# Designing a minibinder against dynein light chain

A tyrosine juts from an exposed β-strand of the target, dynein light chain, offering both an aromatic face and a hydroxyl. An 89-residue minibinder lies along this strand.

Target: MCDRKAVIKNADMSEEMQQDSVECATQALEKYNIEKDIAAHIRKEFDKKYNPTWHCIVGRNFGSYVTHETKHFIYFYLGQVAILLFKSG

Starting design: SSKMKVNFKELLEILSILRKIGEKYVEKNPEEKEELENQLKKVIKFAEGAEEIEAAVFLDGDILIVLITVTDKDGDERGFAFILPLDEQ

In silico complex, binder last:
């Protein structure tokens, strides 16, 4: 049984939104196998619930340099997969 | 949050170290180098004359994470994040 441990590395985001991020990512990882599809799912759900424009990167070893709206940024792991989710625009 | 208030000179020191480390990561990808440099310039431009600057630097295994929040004189806040894998090969 593969359990994915959620580890929030940094968040500038309400606790409720952080929980939604983890839950949404968990569901996405259950549904999709390709990192781009996982990221797209999370981004679409957050655009829908919290308004555009969200960006999401899913991977194991990626660099990223982003500007984000305050209170709308989270970087976390589910197991060995890193997830960056933020609002910009 | 572990973010600490820094002055502009201290921010420049953090960014200088980040640039030096980041150059090693991006030397194989010219587009990544340009993206890193553009983000560094954006941070400097927004932080010059700012009311408040906060920064956090984390090393999580082989991943360097630098988070910066800048509040300008008008009270406008922006977040900047650098996620940089240090051992890519």
């Amino acid at each position: 049984m593969c359990d994915r441990k959620a580890v929030i590395k940094n968040a500038d985001m309400s606790e409720e939104m952080q929980q939604d991020s983890v839950e949404c990512a968990t569901q996405a990882l259950e549904k999709y196998n390709i990192e781009k599809d996982i990221a797209a799912h999370i981004r679409k759900e957050f655009d829908k619930k919290y308004n555009p424009t969200w960006h999401c990167i899913v991977g194991r070893n990626f660099g990223s340099y982003v500007t984000h709206e305050t209170k709308h940024f989270i970087y976390f792991y589910l197991g060995q997969v890193a997830i960056l989710l933020f609002k910009s625009g | 949050s572990s973010k600490m208030k820094v002055n502009f000179k201290e921010l420049l020191e953090i960014l200088s170290i980040l640039r030096k480390i980041g150059e090693k990561y991006v030397e194989k990808n010219p587009e990544e180098k340009e993206e890193l440099e553009n983000q560094l310039k954006k941070v400097i431009k927004f932080a010059e004359g700012a009311e408040e600057i906060e920064a956090a630097v984390f090393l999580d295994g082989d991943i360097l994470i630098v988070l910066i929040t800048v509040t300008d004189k008008d009270g406008d806040e922006r977040g900047f994040a650098f996620i940089l894998p240090l051992d890519e090969q």

The binder's fourth strand pairs with the target backbone at S64, V66 and H68, while its second helix covers that tyrosine, Y65. Every structure and effect described here is computed, with each design judged at its predicted interface rather than measured. All mutations are in the binder, and each variant is built on and compared with the current lead, initially the starting design.

## E77S and D87Y

E77 on the fourth strand grazes target T70, and loop residue D87 grazes target N61. What do serine and tyrosine change?

Prediction: The pair is harmless but no gain. S77 packs against T70 and Y87 hydrogen-bonds to N61, but binder L84 loses target Y65, perhaps offsetting these contacts.

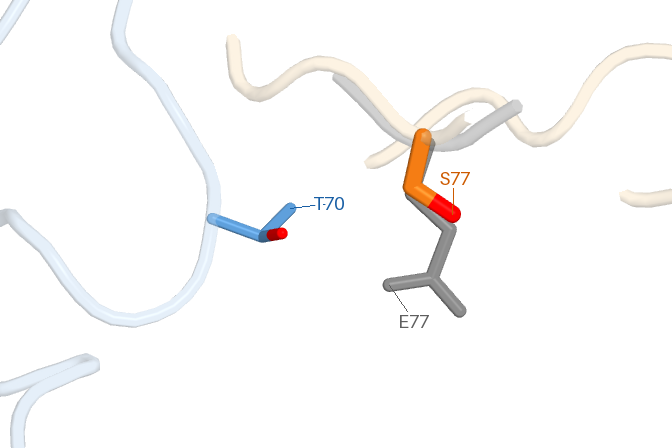
E77S beside target T70, with the old side chain gray, the new one orange and target residues blue. The close-ups each come from a single predicted structure, whose polar contacts are dashed; only those that persist from model to model count as bonds in the text.

## Q39E and I68F

Q39 on the second helix touches target Y65 and hydrogen-bonds to the V66 backbone and T67. I68 on the third strand has no steady target contact. How do glutamate and phenylalanine fare?

Prediction: This variant comes out far ahead and becomes the current lead. E39 hydrogen-bonds to both the backbone and side chain of T67, a pair of donors that plausibly suits a carboxylate. F68 stays off the interface but could contribute through the fold.

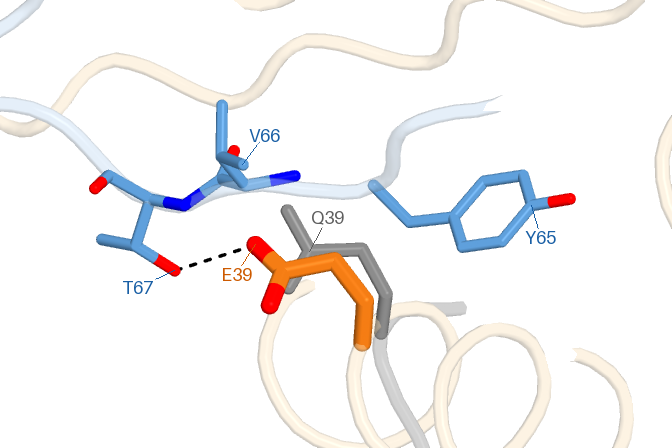
Q39E with target Y65, V66 and T67.

## I63H, G79A and F80I

I63 on the third strand brushes target Y75 and Y77. On the fourth, G79 pairs with the target's H68 backbone and F80 rests on its T67. Can these positions take the new side chains?

Prediction: The mutations are very harmful together, leaving no reliable binding pose. An added methyl at 79 might crowd the strand pairing, but there are no dependable contacts to check.

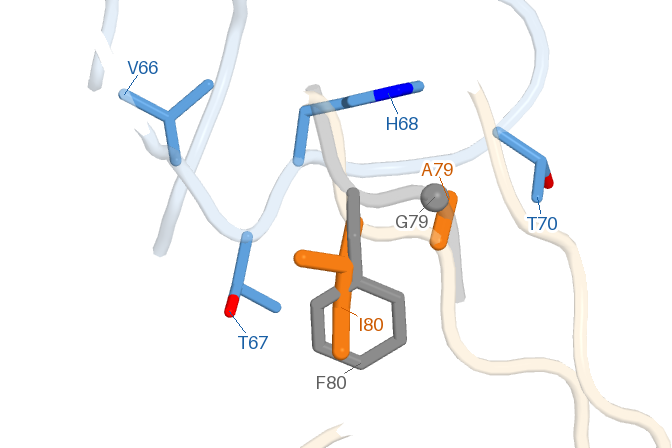
G79A and F80I with target V66, T67, H68 and T70.

## F58V, L67N and E77D

F58 on the second strand skims target K9 and N10, L67 on the third lies against target N10 and F73, and E77 grazes target T70. What happens with valine, asparagine and aspartate?

Prediction: A much stronger binder is expected, and it becomes the current lead. N67 hydrogen-bonds to N10 and H68 while still touching F73, D77 hydrogen-bonds to T70, and V58 remains marginal. Short polar groups seem to suit these polar partners, though no mutation can be credited alone.

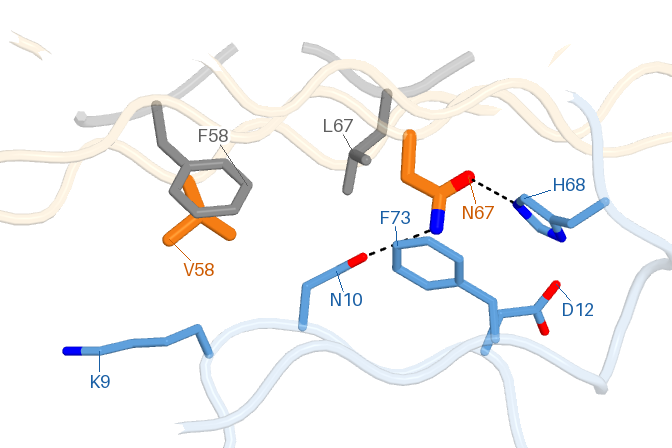
L67N and F58V with target K9, N10, D12, H68 and F73.

## L36V, D77R and I83T

Helix residue L36 touches target Y65, and D77 bonds to target T70. I83 pairs with target S64 and packs against target Y75 and L84. Where do these mutations leave the design?

Prediction: It comes out behind. V36 keeps its contact, but R77 loses the hydrogen bond. T83 adds bonds to S64 yet leaves target L84, probably a poor trade on a hydrophobic patch.

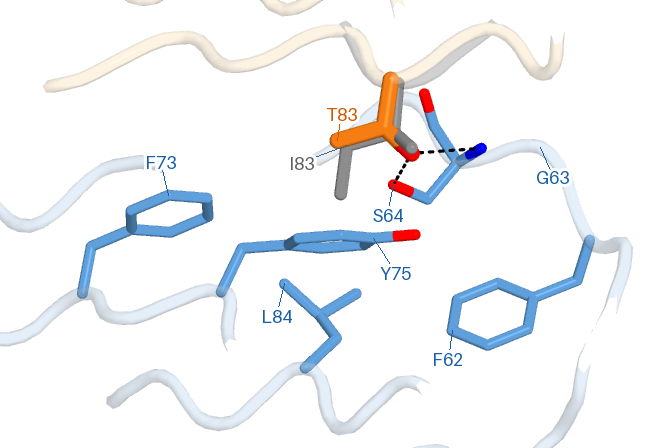
I83T with target F62, G63, S64, F73, Y75 and L84.

## E35A, I63V and R78T

Helix residue E35 leans on target Y65, I63 brushes target Y75, and strand residue R78 touches target T67. Does shortening them matter?

Prediction: Little changes overall. A35 still reaches Y65, while V63 and T78 make only glancing contact. A new bond from binder K42 to T67 may compensate.

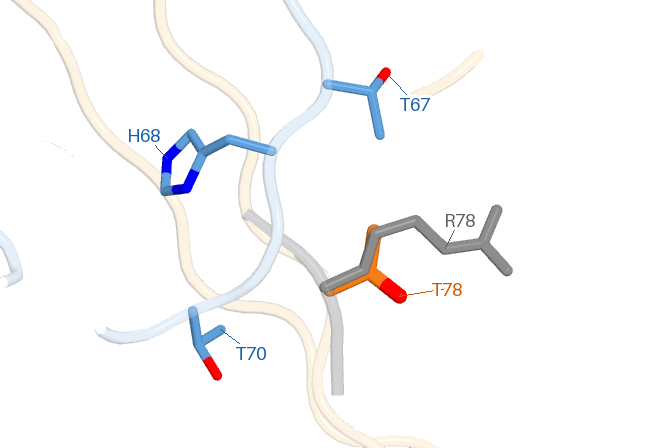
R78T with target T67, H68 and T70.

## N67Y and F80T

N67 bonds to target N10 and H68, and F80 rests on target T67. What if one gains a ring and the other loses one?

Prediction: The changes are expected to hurt badly. Y67 bonds to target D12 and H68 but gives up N10, and T80 bonds to T67. Binder I65 and T69 lose contacts, suggesting that the tyrosine displaces its own strand.

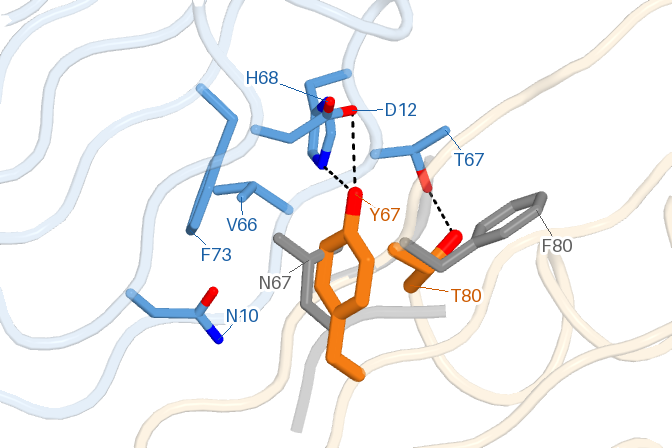
N67Y and F80T with target N10, D12, V66, T67, H68 and F73.

## I65M, A81I and P85F

I65 on the third strand touches target N10 and Y75. A81 pairs with target V66 and faces target F73, while P85 nestles against the target's N61–G63 loop. What does extra bulk do?

Prediction: A weaker binder is expected. M65 and I81 reach more of the target, but F85 keeps only N61, and binder Y25 loses G63. The larger residues may pry this end of the interface open.

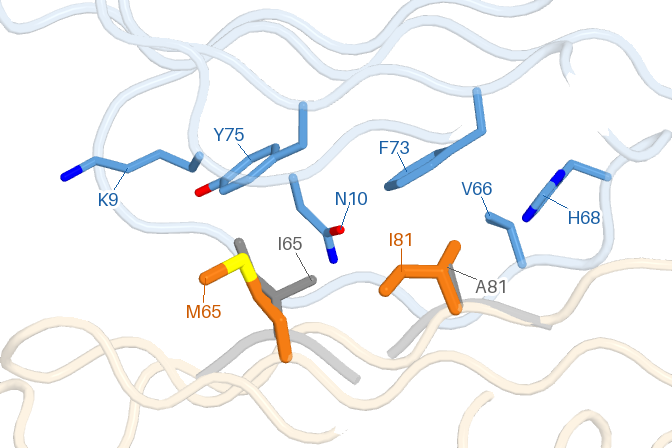
A81I and I65M with target K9, N10, V66, H68, F73 and Y75.

## E35R, D77V and A81Q

E35 leans on target Y65, D77 bonds to target T70, and A81 faces target F73. How do arginine, valine and glutamine compare?

Prediction: This variant falls far behind. R35 and Q81 retain the old contacts, but V77's side chain cannot hydrogen-bond. Binder N67 loses target N10 and F73, possibly crowded by the glutamine.

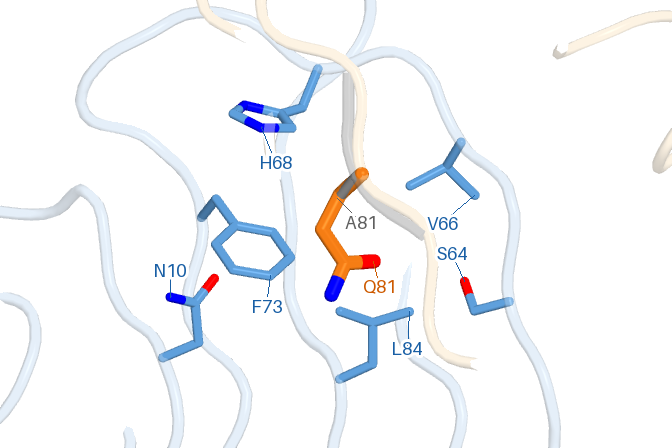
A81Q with target N10, S64, V66, H68, F73 and L84.

## E32R, N67Q and A81L

Helix residue E32 hydrogen-bonds to target Y65, N67 bridges target N10 and H68, and A81 faces target F73. What comes of lengthening them?

Prediction: The combination is very harmful. R32 bonds to the target's G63 backbone, L81 gains hydrophobic contacts, and Q67 keeps H68 but misses N10. Positions 67 and 81 both border F73 and may compete for room.

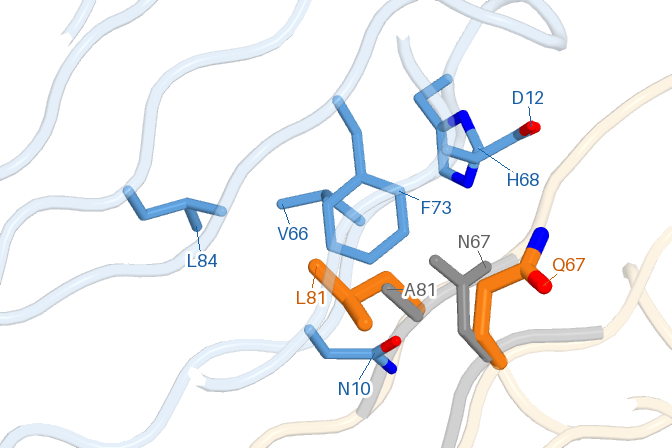
A81L and N67Q with target N10, D12, V66, H68, F73 and L84.

## D62E and F80I

Loop residue D62 has no steady partner, and F80 rests on target T67. What follows from glutamate and isoleucine?

Prediction: The variant is about level with the current lead. E62 brushes target Y77, and I80 only skims the target strand. The ring at 80 looks dispensable, which points to I63H or G79A as the earlier source of trouble.

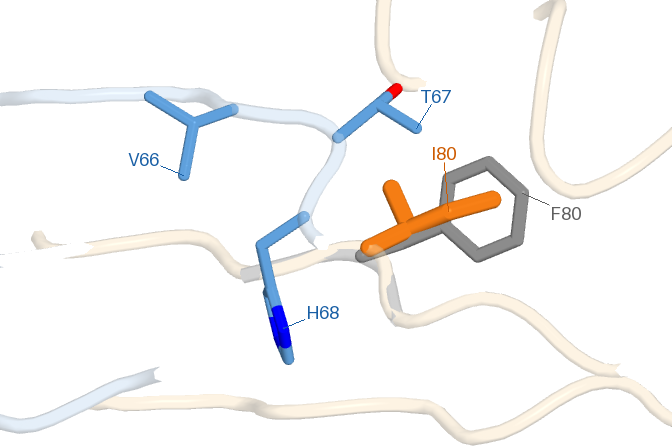
F80I with target V66, T67 and H68.

## E32L and D60Q

E32 bonds to target Y65, and D60 on the second strand forms a salt bridge with target K9. What is the effect of removing these charges?

Prediction: A much weaker binder is expected. L32 and Q60 hardly reach their partners. Leucine cannot bond to the tyrosine hydroxyl and glutamine cannot form a salt bridge, so either loss could contribute.

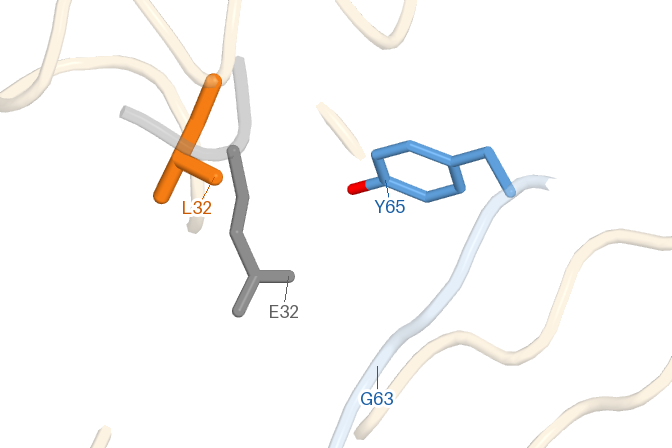
E32L with target G63 and Y65.

## I65A, N67S and L84Y

I65 touches target N10 and Y75, N67 bridges target N10 and H68, and binder L84 touches target Y65. How does shrinking the first two and enlarging the third play out?

Prediction: It is expected to hurt greatly. Y84 keeps its contact, but A65 loses Y75 and S67 holds only N10. The shorter side chains probably leave gaps.

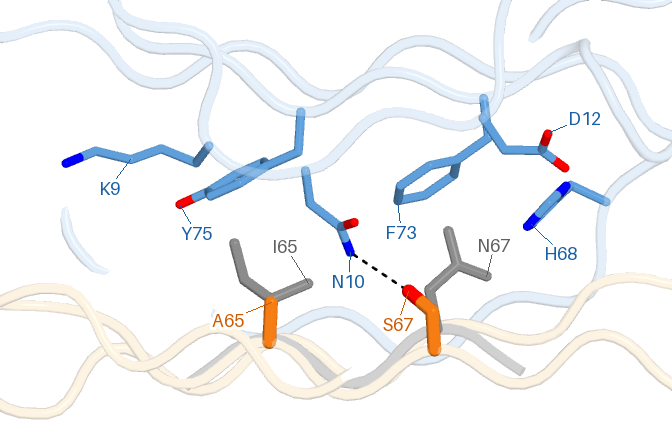
N67S and I65A with target K9, N10, D12, H68, F73 and Y75.

## L36M, F80Y and A81R

L36 touches target Y65, F80 target T67, and A81 target F73. What do methionine, tyrosine and arginine bring?

Prediction: The design comes out far behind. M36 and Y80 keep their partners. R81 bonds to target N10 and H68 while binder N67 loses N10, so the arginine appears to intrude on the asparagine's site.

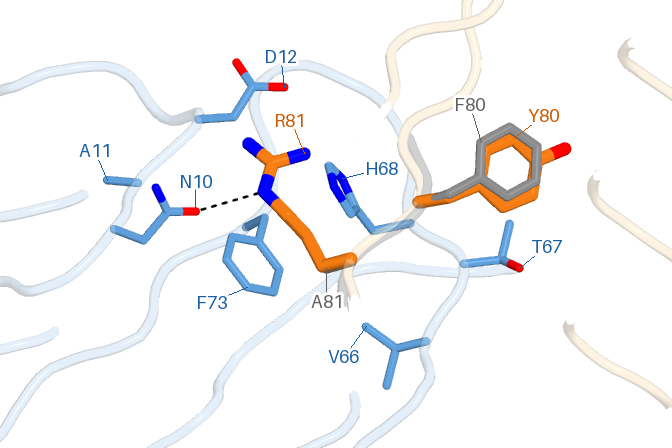
A81R and F80Y with target N10, A11, D12, V66, T67, H68 and F73.

## E35A, D62E and V70F

E35 leans on target Y65, while D62 and third-strand V70 have no steady target contact. Do these mutations shift the balance?

Prediction: They are harmless. A35 still touches Y65, E62 grazes target Y77, and F70 stays off the interface. A charge at 35 seems unnecessary.

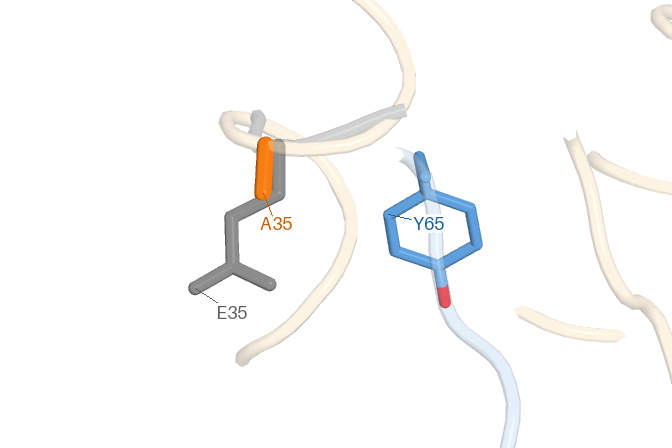
E35A beside target Y65.

## L36V, K42L and T69H

L36 touches target Y65, helix residue K42 grazes target T67, and strand residue T69 meets target T70. How are valine, leucine and histidine received?

Prediction: There is no real difference, and each keeps its predecessor's contact. With L36V tolerated here, its earlier setback more likely came from D77R or I83T.

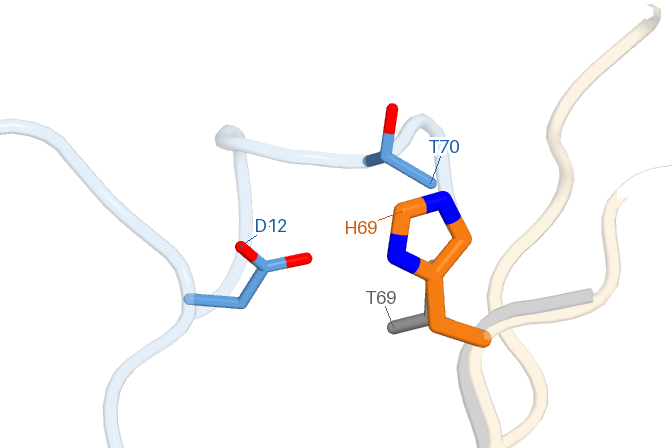
T69H with target D12 and T70.

## What this target wants

The best design carries Q39E, F58V, L67N, I68F and E77D. It comes out far ahead of the start, with a confidently predicted interface.

Final design: SSKMKVNFKELLEILSILRKIGEKYVEKNPEEKEELENELKKVIKFAEGAEEIEAAVVLDGDILIVNFTVTDKDGDDRGFAFILPLDEQ

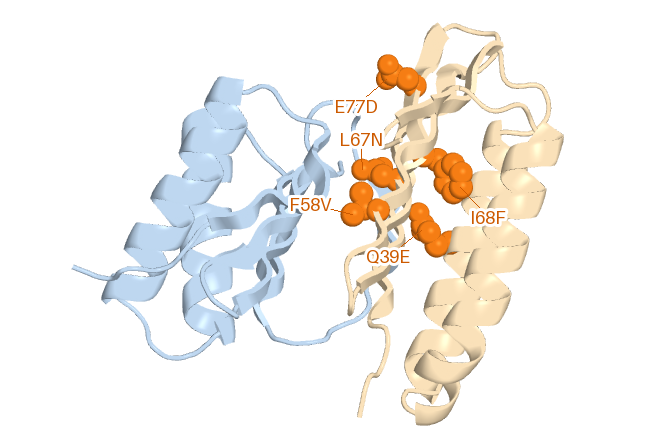
The final complex, with the target pale blue, the binder pale orange and the side chains that differ from the start as orange spheres.

The predictions favor a binder strand paired with target S64, V66 and H68 through glycine at 79, alanine at 81 and isoleucine at 83. Isoleucines at 65 and 83 cover target Y75, and proline at 85 fits the target's N61–G63 loop.

Around this core they favor well-placed polar groups: binder E32 for target Y65, E39 for T67, D60 for K9, D77 for T70, and N67 for both N10 and H68. Binder positions 35, 36, 62 and 80 tolerate some change.

They disfavor enlarging A81, replacing N67 or removing those carboxylates, though such mutations always came with others, so individual blame is inferred. Extra contacts alone do not ensure better predicted binding, especially when they displace existing ones.